Side-chain swaps in a minibinder against a CBS domain-containing protein

The target was a CBS domain-containing protein from Alphaproteobacteria.

Target sequence: MTTTLRNILGDRPVHSLPRDATVARAARMMTENRVGALVVLDGDTLVGIVTERDVVFRCVGVDRRPDTTTVADIMTADPVTIDINDAVSNALAAKLGNNFRHLPVMENGRIAGLLSFRDIPAEYVMLYERFREMTMSRADS

Starting binder sequence: EEEESDDERERRREEIRAIDFRYDSAQDQKEVLTKLVEYAMEKFEESDDDDEEKEARKERAREAYRQLMEELESRMRRLRRLYRRLQ

In silico complex, binder last:
Amino acid sequence: MTTTLRNILGDRPVHSLPRDATVARAARMMTENRVGALVVLDGDTLVGIVTERDVVFRCVGVDRRPDTTTVADIMTADPVTIDINDAVSNALAAKLGNNFRHLPVMENGRIAGLLSFRDIPAEYVMLYERFREMTMSRADS
Amino acid sequence: EEEESDDERERRREEIRAIDFRYDSAQDQKEVLTKLVEYAMEKFEESDDDDEEKEARKERAREAYRQLMEELESRMRRLRRLYRRLQ
Repeated sequence: MTTTLRNILGDRPVHSLPRDATVARAARMMTENRVGALVVLDGDTLVGIVTERDVVFRCVGVDRRPDTTTVADIMTADPVTIDINDAVSNALAAKLGNNFRHLPVMENGRIAGLLSFRDIPAEYVMLYERFREMTMSRADS
Repeated sequence: EEEESDDERERRREEIRAIDFRYDSAQDQKEVLTKLVEYAMEKFEESDDDDEEKEARKERAREAYRQLMEELESRMRRLRRLYRRLQ
């Protein structure tokens, strides 16, 4: 049996904003929907993701005003994506090559979900972490 | 000698279903491990590291595969033994 991203995400809604939305609006959406990340769309096109960390490190923490700063100003543009029919193993392999906490999930060229690594069953994450630890050089740490 | 109650029979069936789930999960983890090793081997070979560092990283990936695969297979053997005892 292969665990797919569709199985993990289920019918979970995708929370999104246009690129010109304010950081303040993004923060309110995160609070209201109890999510740590949102997708940024231009029409139906995925153009970025914005996270709680972006709000702290790229807005509030650097003295930008949330009510006048846009999500486009602080987002991660053109993020790495994955297909909803891919296995969880593909998501973990992508993480080896990239240091992301959220991964946009696509279906037929449209955003279908936003995977948090907290959503992946713990045994797969533990296997991934053990593998990564065993393959890292002490000089590279 | 001892007759199994309806409650005991249902408990045993639940244990068997749990073993099946754990076995399937372990088998899926072997596939995850295989993909991680394949990706790591490609990444290490294509890196800017010198040849000695590349080979060292690849050897660590082979050792990780051997160790983690044996742990998964050992778990699966234990689960098979438990399954047989409950049949």

All structures and binding effects described here were predicted by computation, not measured in a laboratory.

The first trial, K35Y, changed a residue in the binder's first helix. Lys35 had packed against the target's Ser89 and hydrogen-bonded to its Asn90. The swap appeared to have no effect on predicted binding, and the starting design remained the baseline. Tyrosine lost the hydrogen bond but lay against Ser89, Asn90 and Ala93, so broader packing may have made up for the polar contact.

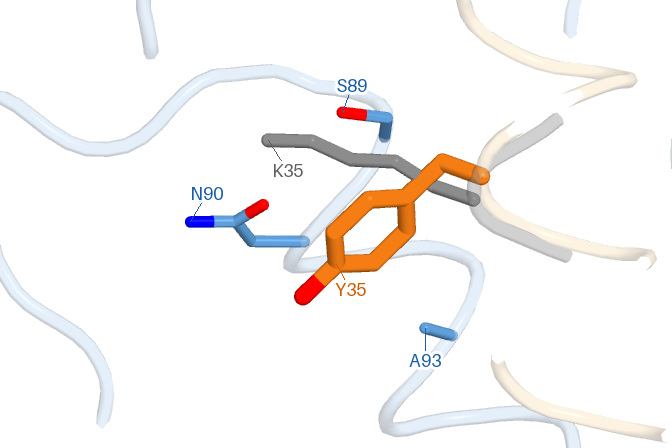
K35Y beside the target's Ser89, Asn90 and Ala93, with the old side chain in gray, the new one in orange and target residues in blue. The close-ups each come from a single predicted structure, whose polar contacts are dashed; the description keeps to bonds found in a majority of the models.

The next trial was Y39K, one turn along the helix, where Tyr39 had rested on the target's Ala93, Leu96 and Gly97. Given this swap, predicted binding rose sharply, and the variant became the baseline. Lysine touched the same residues, so the contacts alone did not explain the gain. Its slender, flexible chain may have fitted this patch more easily than a rigid ring.

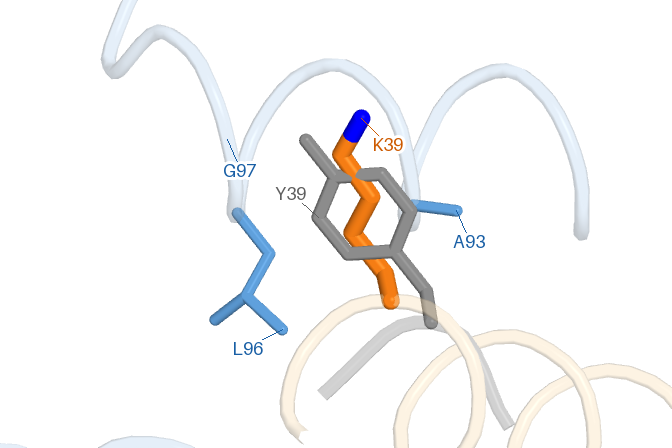
Y39K with the target's Ala93, Leu96 and Gly97.

K35S returned to the lysine that met the target's Ser89 and Asn90. It made modelled binding much weaker and was discarded. Serine only grazed Ser89 and no longer bonded to Asn90, while the binder's Leu33 lost touch with the target's Phe131. Since tyrosine had been tolerated here, the position probably needed a side chain long enough to reach the target, charged or not.

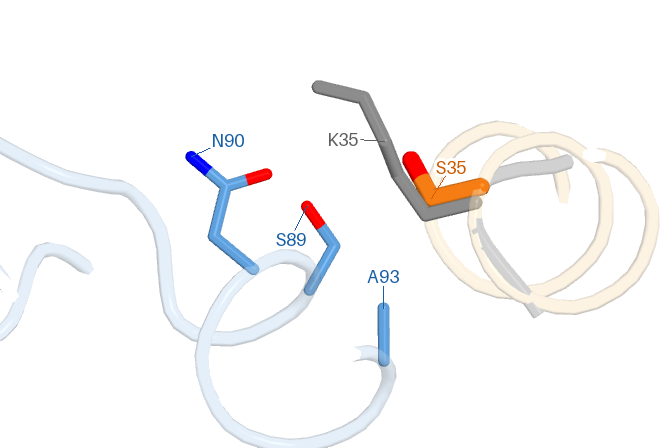
K35S with the target's Ser89, Asn90 and Ala93.

D28E lengthened an acidic side chain in the first helix by one carbon. Asp28 had hydrogen-bonded to the target's Thr3 and Tyr124 and packed on the latter. The computed verdict was beneficial, and the baseline now carried both Y39K and D28E. Glutamate kept those contacts, added a hydrogen bond to the Thr3 backbone and packed against Thr2 and Thr3. The extra reach likely let it engage the target's N-terminal loop more fully, although the binder's Val32 lost contact with Tyr124.

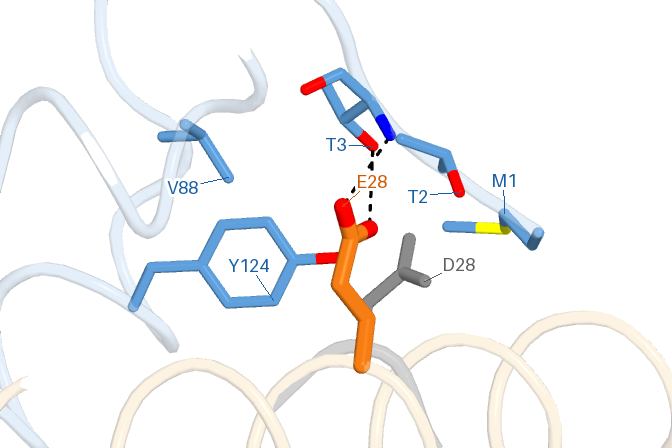
D28E with the target's Thr2, Thr3 and Tyr124.

F21L replaced a first-helix phenylalanine that only brushed the target's Met1 and Glu123. Against the target, it made for an essentially unchanged binder in the prediction, and the baseline stood. Leucine found no steady contact, which suggested that the ring had contributed little.

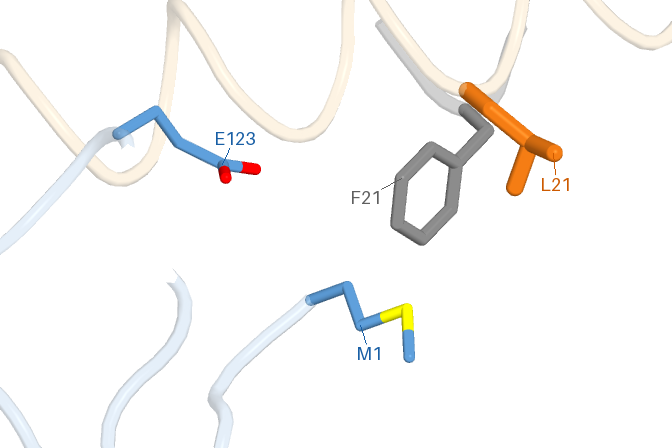
F21L with the target's Met1 and Glu123.

Q29L put a hydrophobic residue in the first helix where Gln29 had packed against the target's Glu123, Tyr124 and Leu127. With it, the binder's predicted hold loosened greatly, and Gln29 was kept. Leucine had the same neighbours, but the binder's Ser25 lost its hydrogen bond to Glu123, and its Leu68 came away from the target's Arg130. A bulky, forked hydrocarbon may have sat awkwardly on this partly polar surface.

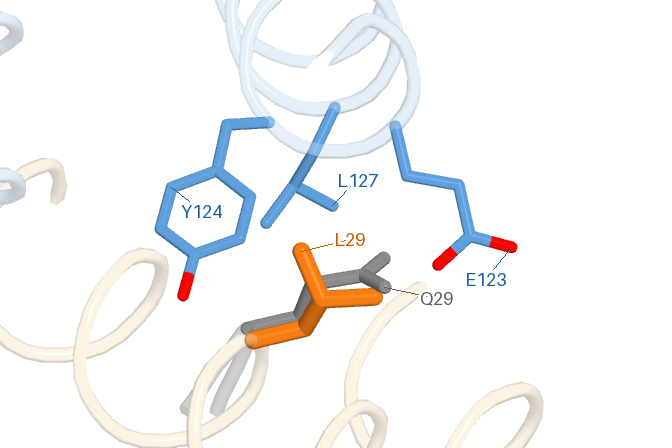
Q29L with the target's Glu123, Tyr124 and Leu127.

E28R reversed the charge of the glutamate that held the target's Thr2, Thr3 and Tyr124. The swap appeared to impair binding in the model and was dropped. Arginine bonded to and packed on Tyr124 but left both threonines, and the binder's Lys35 lost its hydrogen bonds to the target's Ser89 and Asn90. Arginine is a hydrogen-bond donor, so it probably could not replace a carboxylate as an acceptor at the loop.

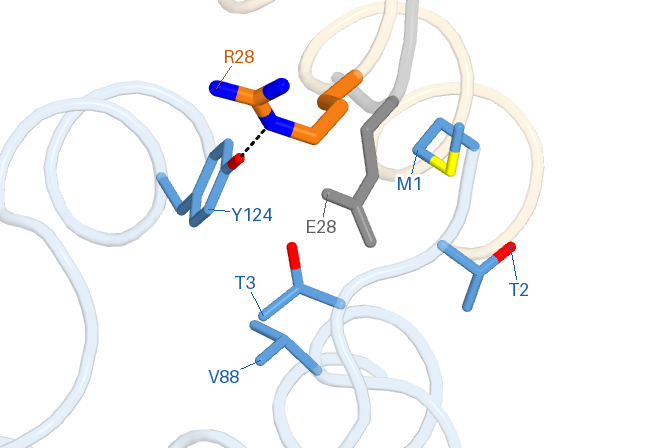
E28R with the target's Thr2, Thr3 and Tyr124.

S25I removed a first-helix hydroxyl that had hydrogen-bonded to the target's Glu123. Predicted binding stayed level, as did the baseline. Isoleucine packed on Met1, Glu123 and Tyr124, and the binder's Gln29 gained a hydrogen bond to the Glu123 backbone. Either the serine's bond was worth little or these contacts offset its loss.

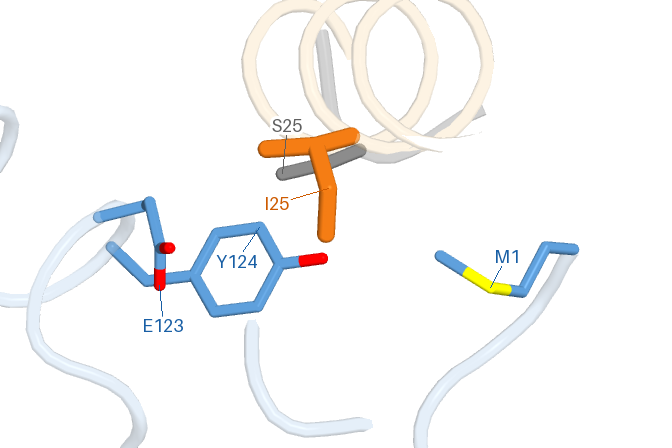
S25I with the target's Met1, Glu123 and Tyr124.

Q29N shortened the glutamine lying on the target's Glu123, Tyr124 and Leu127. It made computed binding no different and was not adopted. Asparagine still packed on Tyr124 and Leu127, and it hydrogen-bonded to the Glu123 backbone. It is close to leucine in size, so its flat, polar amide was the likely reason that the two fared differently.

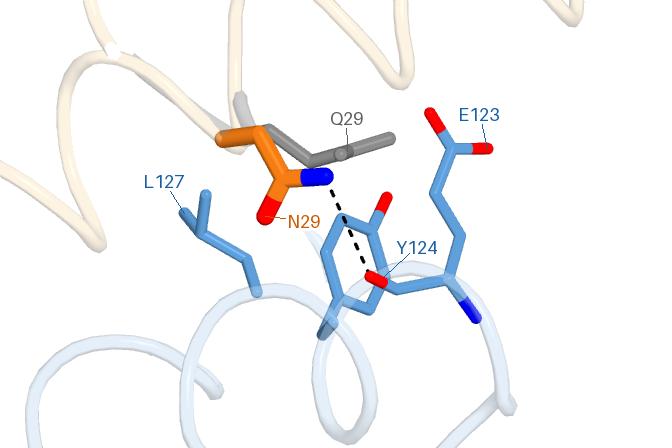
Q29N with the target's Glu123, Tyr124 and Leu127.

F21D placed an acid where the binder's phenylalanine had skimmed the target's Met1 and Glu123. The predicted effect was inconsequential, and Phe21 stayed. Aspartate, like leucine, made no lasting contact. That such different side chains were interchangeable suggested a position outside the working interface.

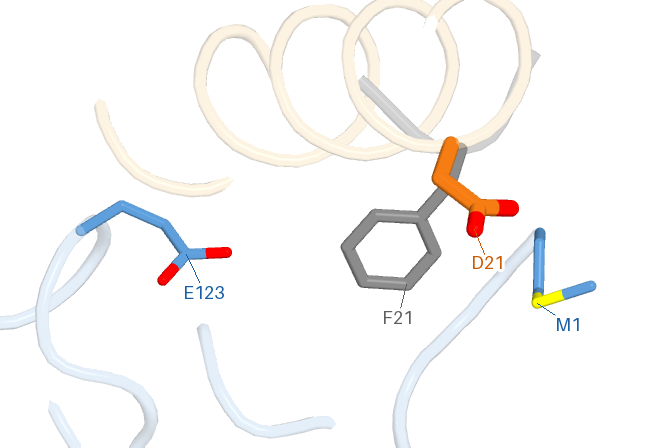
F21D with the target's Met1 and Glu123.

K43M changed a lysine farther along the first helix that had only faint contact with the target's Leu96, Met136 and Asp140. The result was a binder predicted to be neither better nor worse, and the baseline was retained. Methionine settled against Leu96, Gly97 and Met136. These mostly nonpolar neighbours suited it chemically, yet the added packing brought no evident gain.

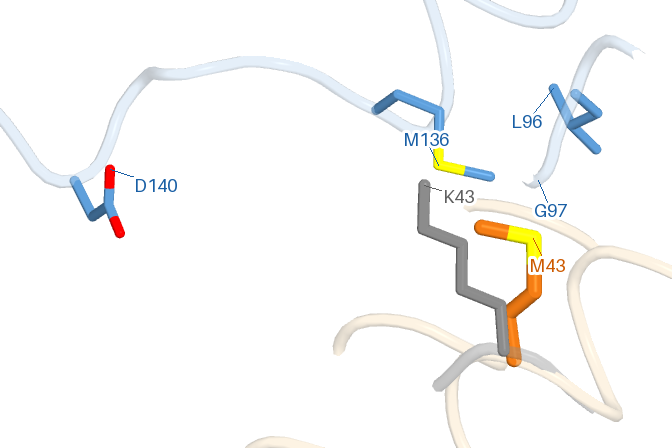
K43M with the target's Leu96, Gly97, Met136 and Asp140.

L33I moved the branch point of a first-helix leucine that had packed on the target's Phe131. The modelled hold on the target was about unchanged, and the swap was set aside. Isoleucine touched Leu127 instead, apparently trading one hydrophobic contact for another of similar value.

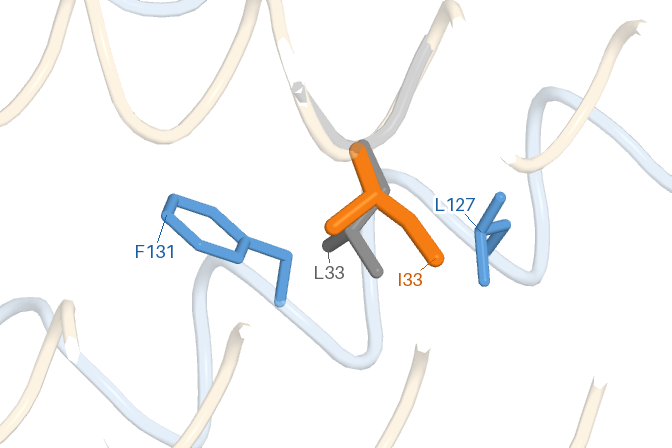
L33I with the target's Leu127 and Phe131.

L36M altered a leucine in the middle of the first helix's binding face, among the target's Leu92, Leu96, Tyr128 and Phe131. It appeared to impair predicted binding, so Leu36 remained. Methionine kept Tyr128 and Phe131 and picked up Leu127, but lost Leu92 and Leu96. Leucine's forked end probably bridged the two sides of this hydrophobic site in a way that an unbranched chain could not.

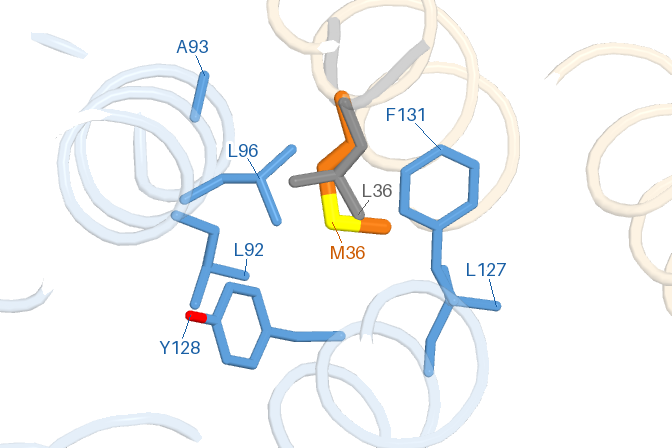
L36M with the target's Leu92, Leu96, Leu127, Tyr128 and Phe131.

E28S cut back the glutamate in contact with the target's Thr2, Thr3 and Tyr124. Computed binding dropped, and the baseline kept Glu28. Serine hydrogen-bonded to the backbone of Met1 and packed on Tyr124, but lost both threonines and the bond to the tyrosine. Together with the aspartate and arginine results, this suggested that the site rewarded length and an acidic tip in combination.

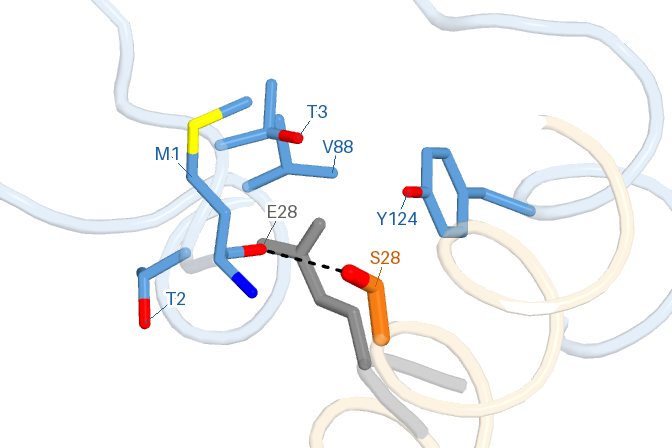
E28S with the target's Met1, Thr2, Thr3 and Tyr124.

S25K introduced a positive charge where the binder's serine had hydrogen-bonded to the target's Glu123. It made predicted binding no different and was not carried forward. Lysine formed a salt bridge with Glu123 and packed on it and Met1. Surface salt bridges often yield little, because both charges give up favorable contact with water, and that may have applied here.

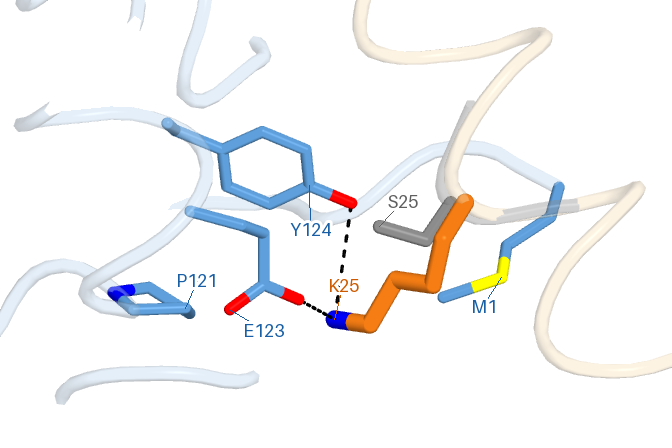
S25K with the target's Met1, Glu123 and Tyr124.

K39F put a ring in place of the lysine resting on the target's Ala93, Leu96 and Gly97. The computed verdict was detrimental, and Lys39 was retained. Phenylalanine touched the same residues, but the binder's Leu36 lost the target's Leu96, and its Lys35 lost the bond to Ser89. Both aromatic residues had now trailed lysine, suggesting that ring bulk or the absence of a positive charge mattered more than tyrosine's hydroxyl.

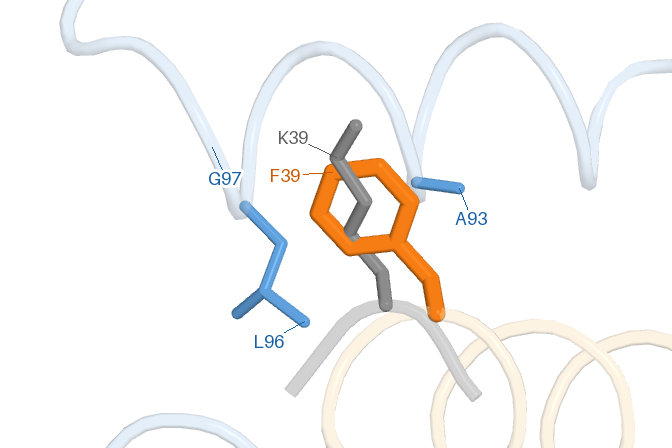
K39F with the target's Ala93, Leu96 and Gly97.

Q29M exchanged the glutamine against the target's Glu123, Tyr124 and Leu127 for a nonpolar chain of similar length. It made for a binder of about the same predicted strength, leaving the baseline in place. Methionine kept those contacts, while the binder's Ser25 lost its bond to Glu123, just as with leucine. Neither that loss nor hydrophobicity alone could therefore explain the large penalty for Q29L, and leucine's shape became the likelier cause.

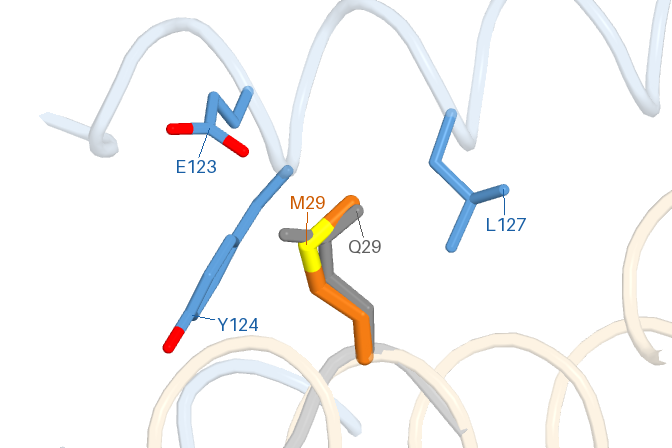
Q29M with the target's Glu123, Tyr124 and Leu127.

L33Y enlarged the leucine that packed on the target's Phe131. With this swap, the predicted hold loosened, and the variant was rejected. Tyrosine reached both Leu127 and Phe131, but the binder's Glu28 stopped packing on the target's Thr2 and Thr3, and its Gln29 on Glu123. The ring may have nudged the helix out of position, whereas the smaller isoleucine had been accommodated.

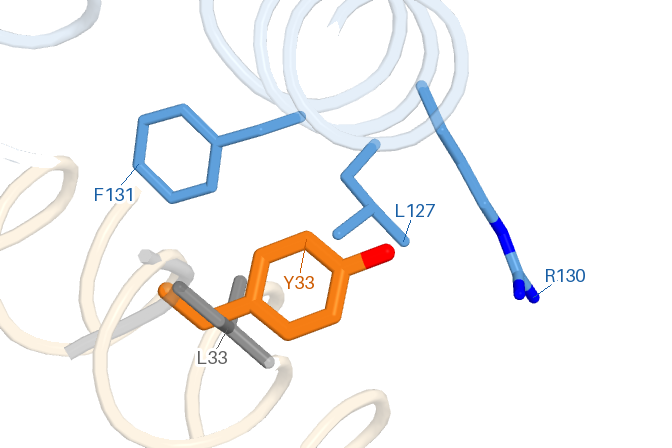
L33Y with the target's Leu127, Arg130 and Phe131.

The best design overall carried Y39K and D28E. It was predicted to bind far better than the starting design, with a confidently modelled interface.

Final binder sequence: EEEESDDERERRREEIRAIDFRYDSAQEQKEVLTKLVEKAMEKFEESDDDDEEKEARKERAREAYRQLMEELESRMRRLRRLYRRLQ

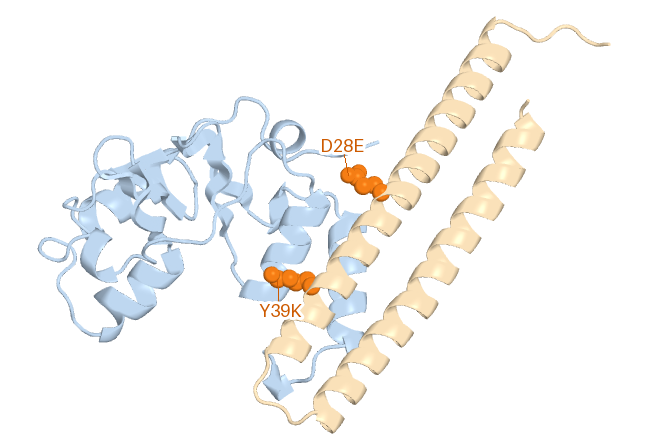
The final complex, with the target in pale blue, the binder in pale orange and the side chains changed by D28E and Y39K as orange spheres.

Taken together, the predictions favored a hydrophobic core with polar contacts around it. The binder's Val32, Leu33, Leu36, Val37 and Ala40 covered a patch that included the target's Leu92, Leu96, Leu127, Tyr128 and Phe131. From the second helix, Ala64, Gln67 and Leu68 packed around the target's Met134, while Arg57 and Glu71 formed salt bridges with its Asp140 and Arg130. The second helix and positions 32, 37 and 40 were never varied, so their preferences remained untested.

Among the binder positions tested, the predictions favored flexible lysine over an aromatic ring at 39, glutamate reaching the target's N-terminal loop at 28, and branched leucine at 36. Position 35 called for a long side chain, lysine or tyrosine, and 33 for a compact aliphatic one, leucine or isoleucine. Position 29 accepted glutamine, asparagine or methionine, while 21, 25 and 43 were indifferent to the swaps tried. The predictions argued most strongly against leucine at 29, serine at 35 and tyrosine at 39, and also against arginine or serine at 28, tyrosine at 33, methionine at 36 and phenylalanine at 39.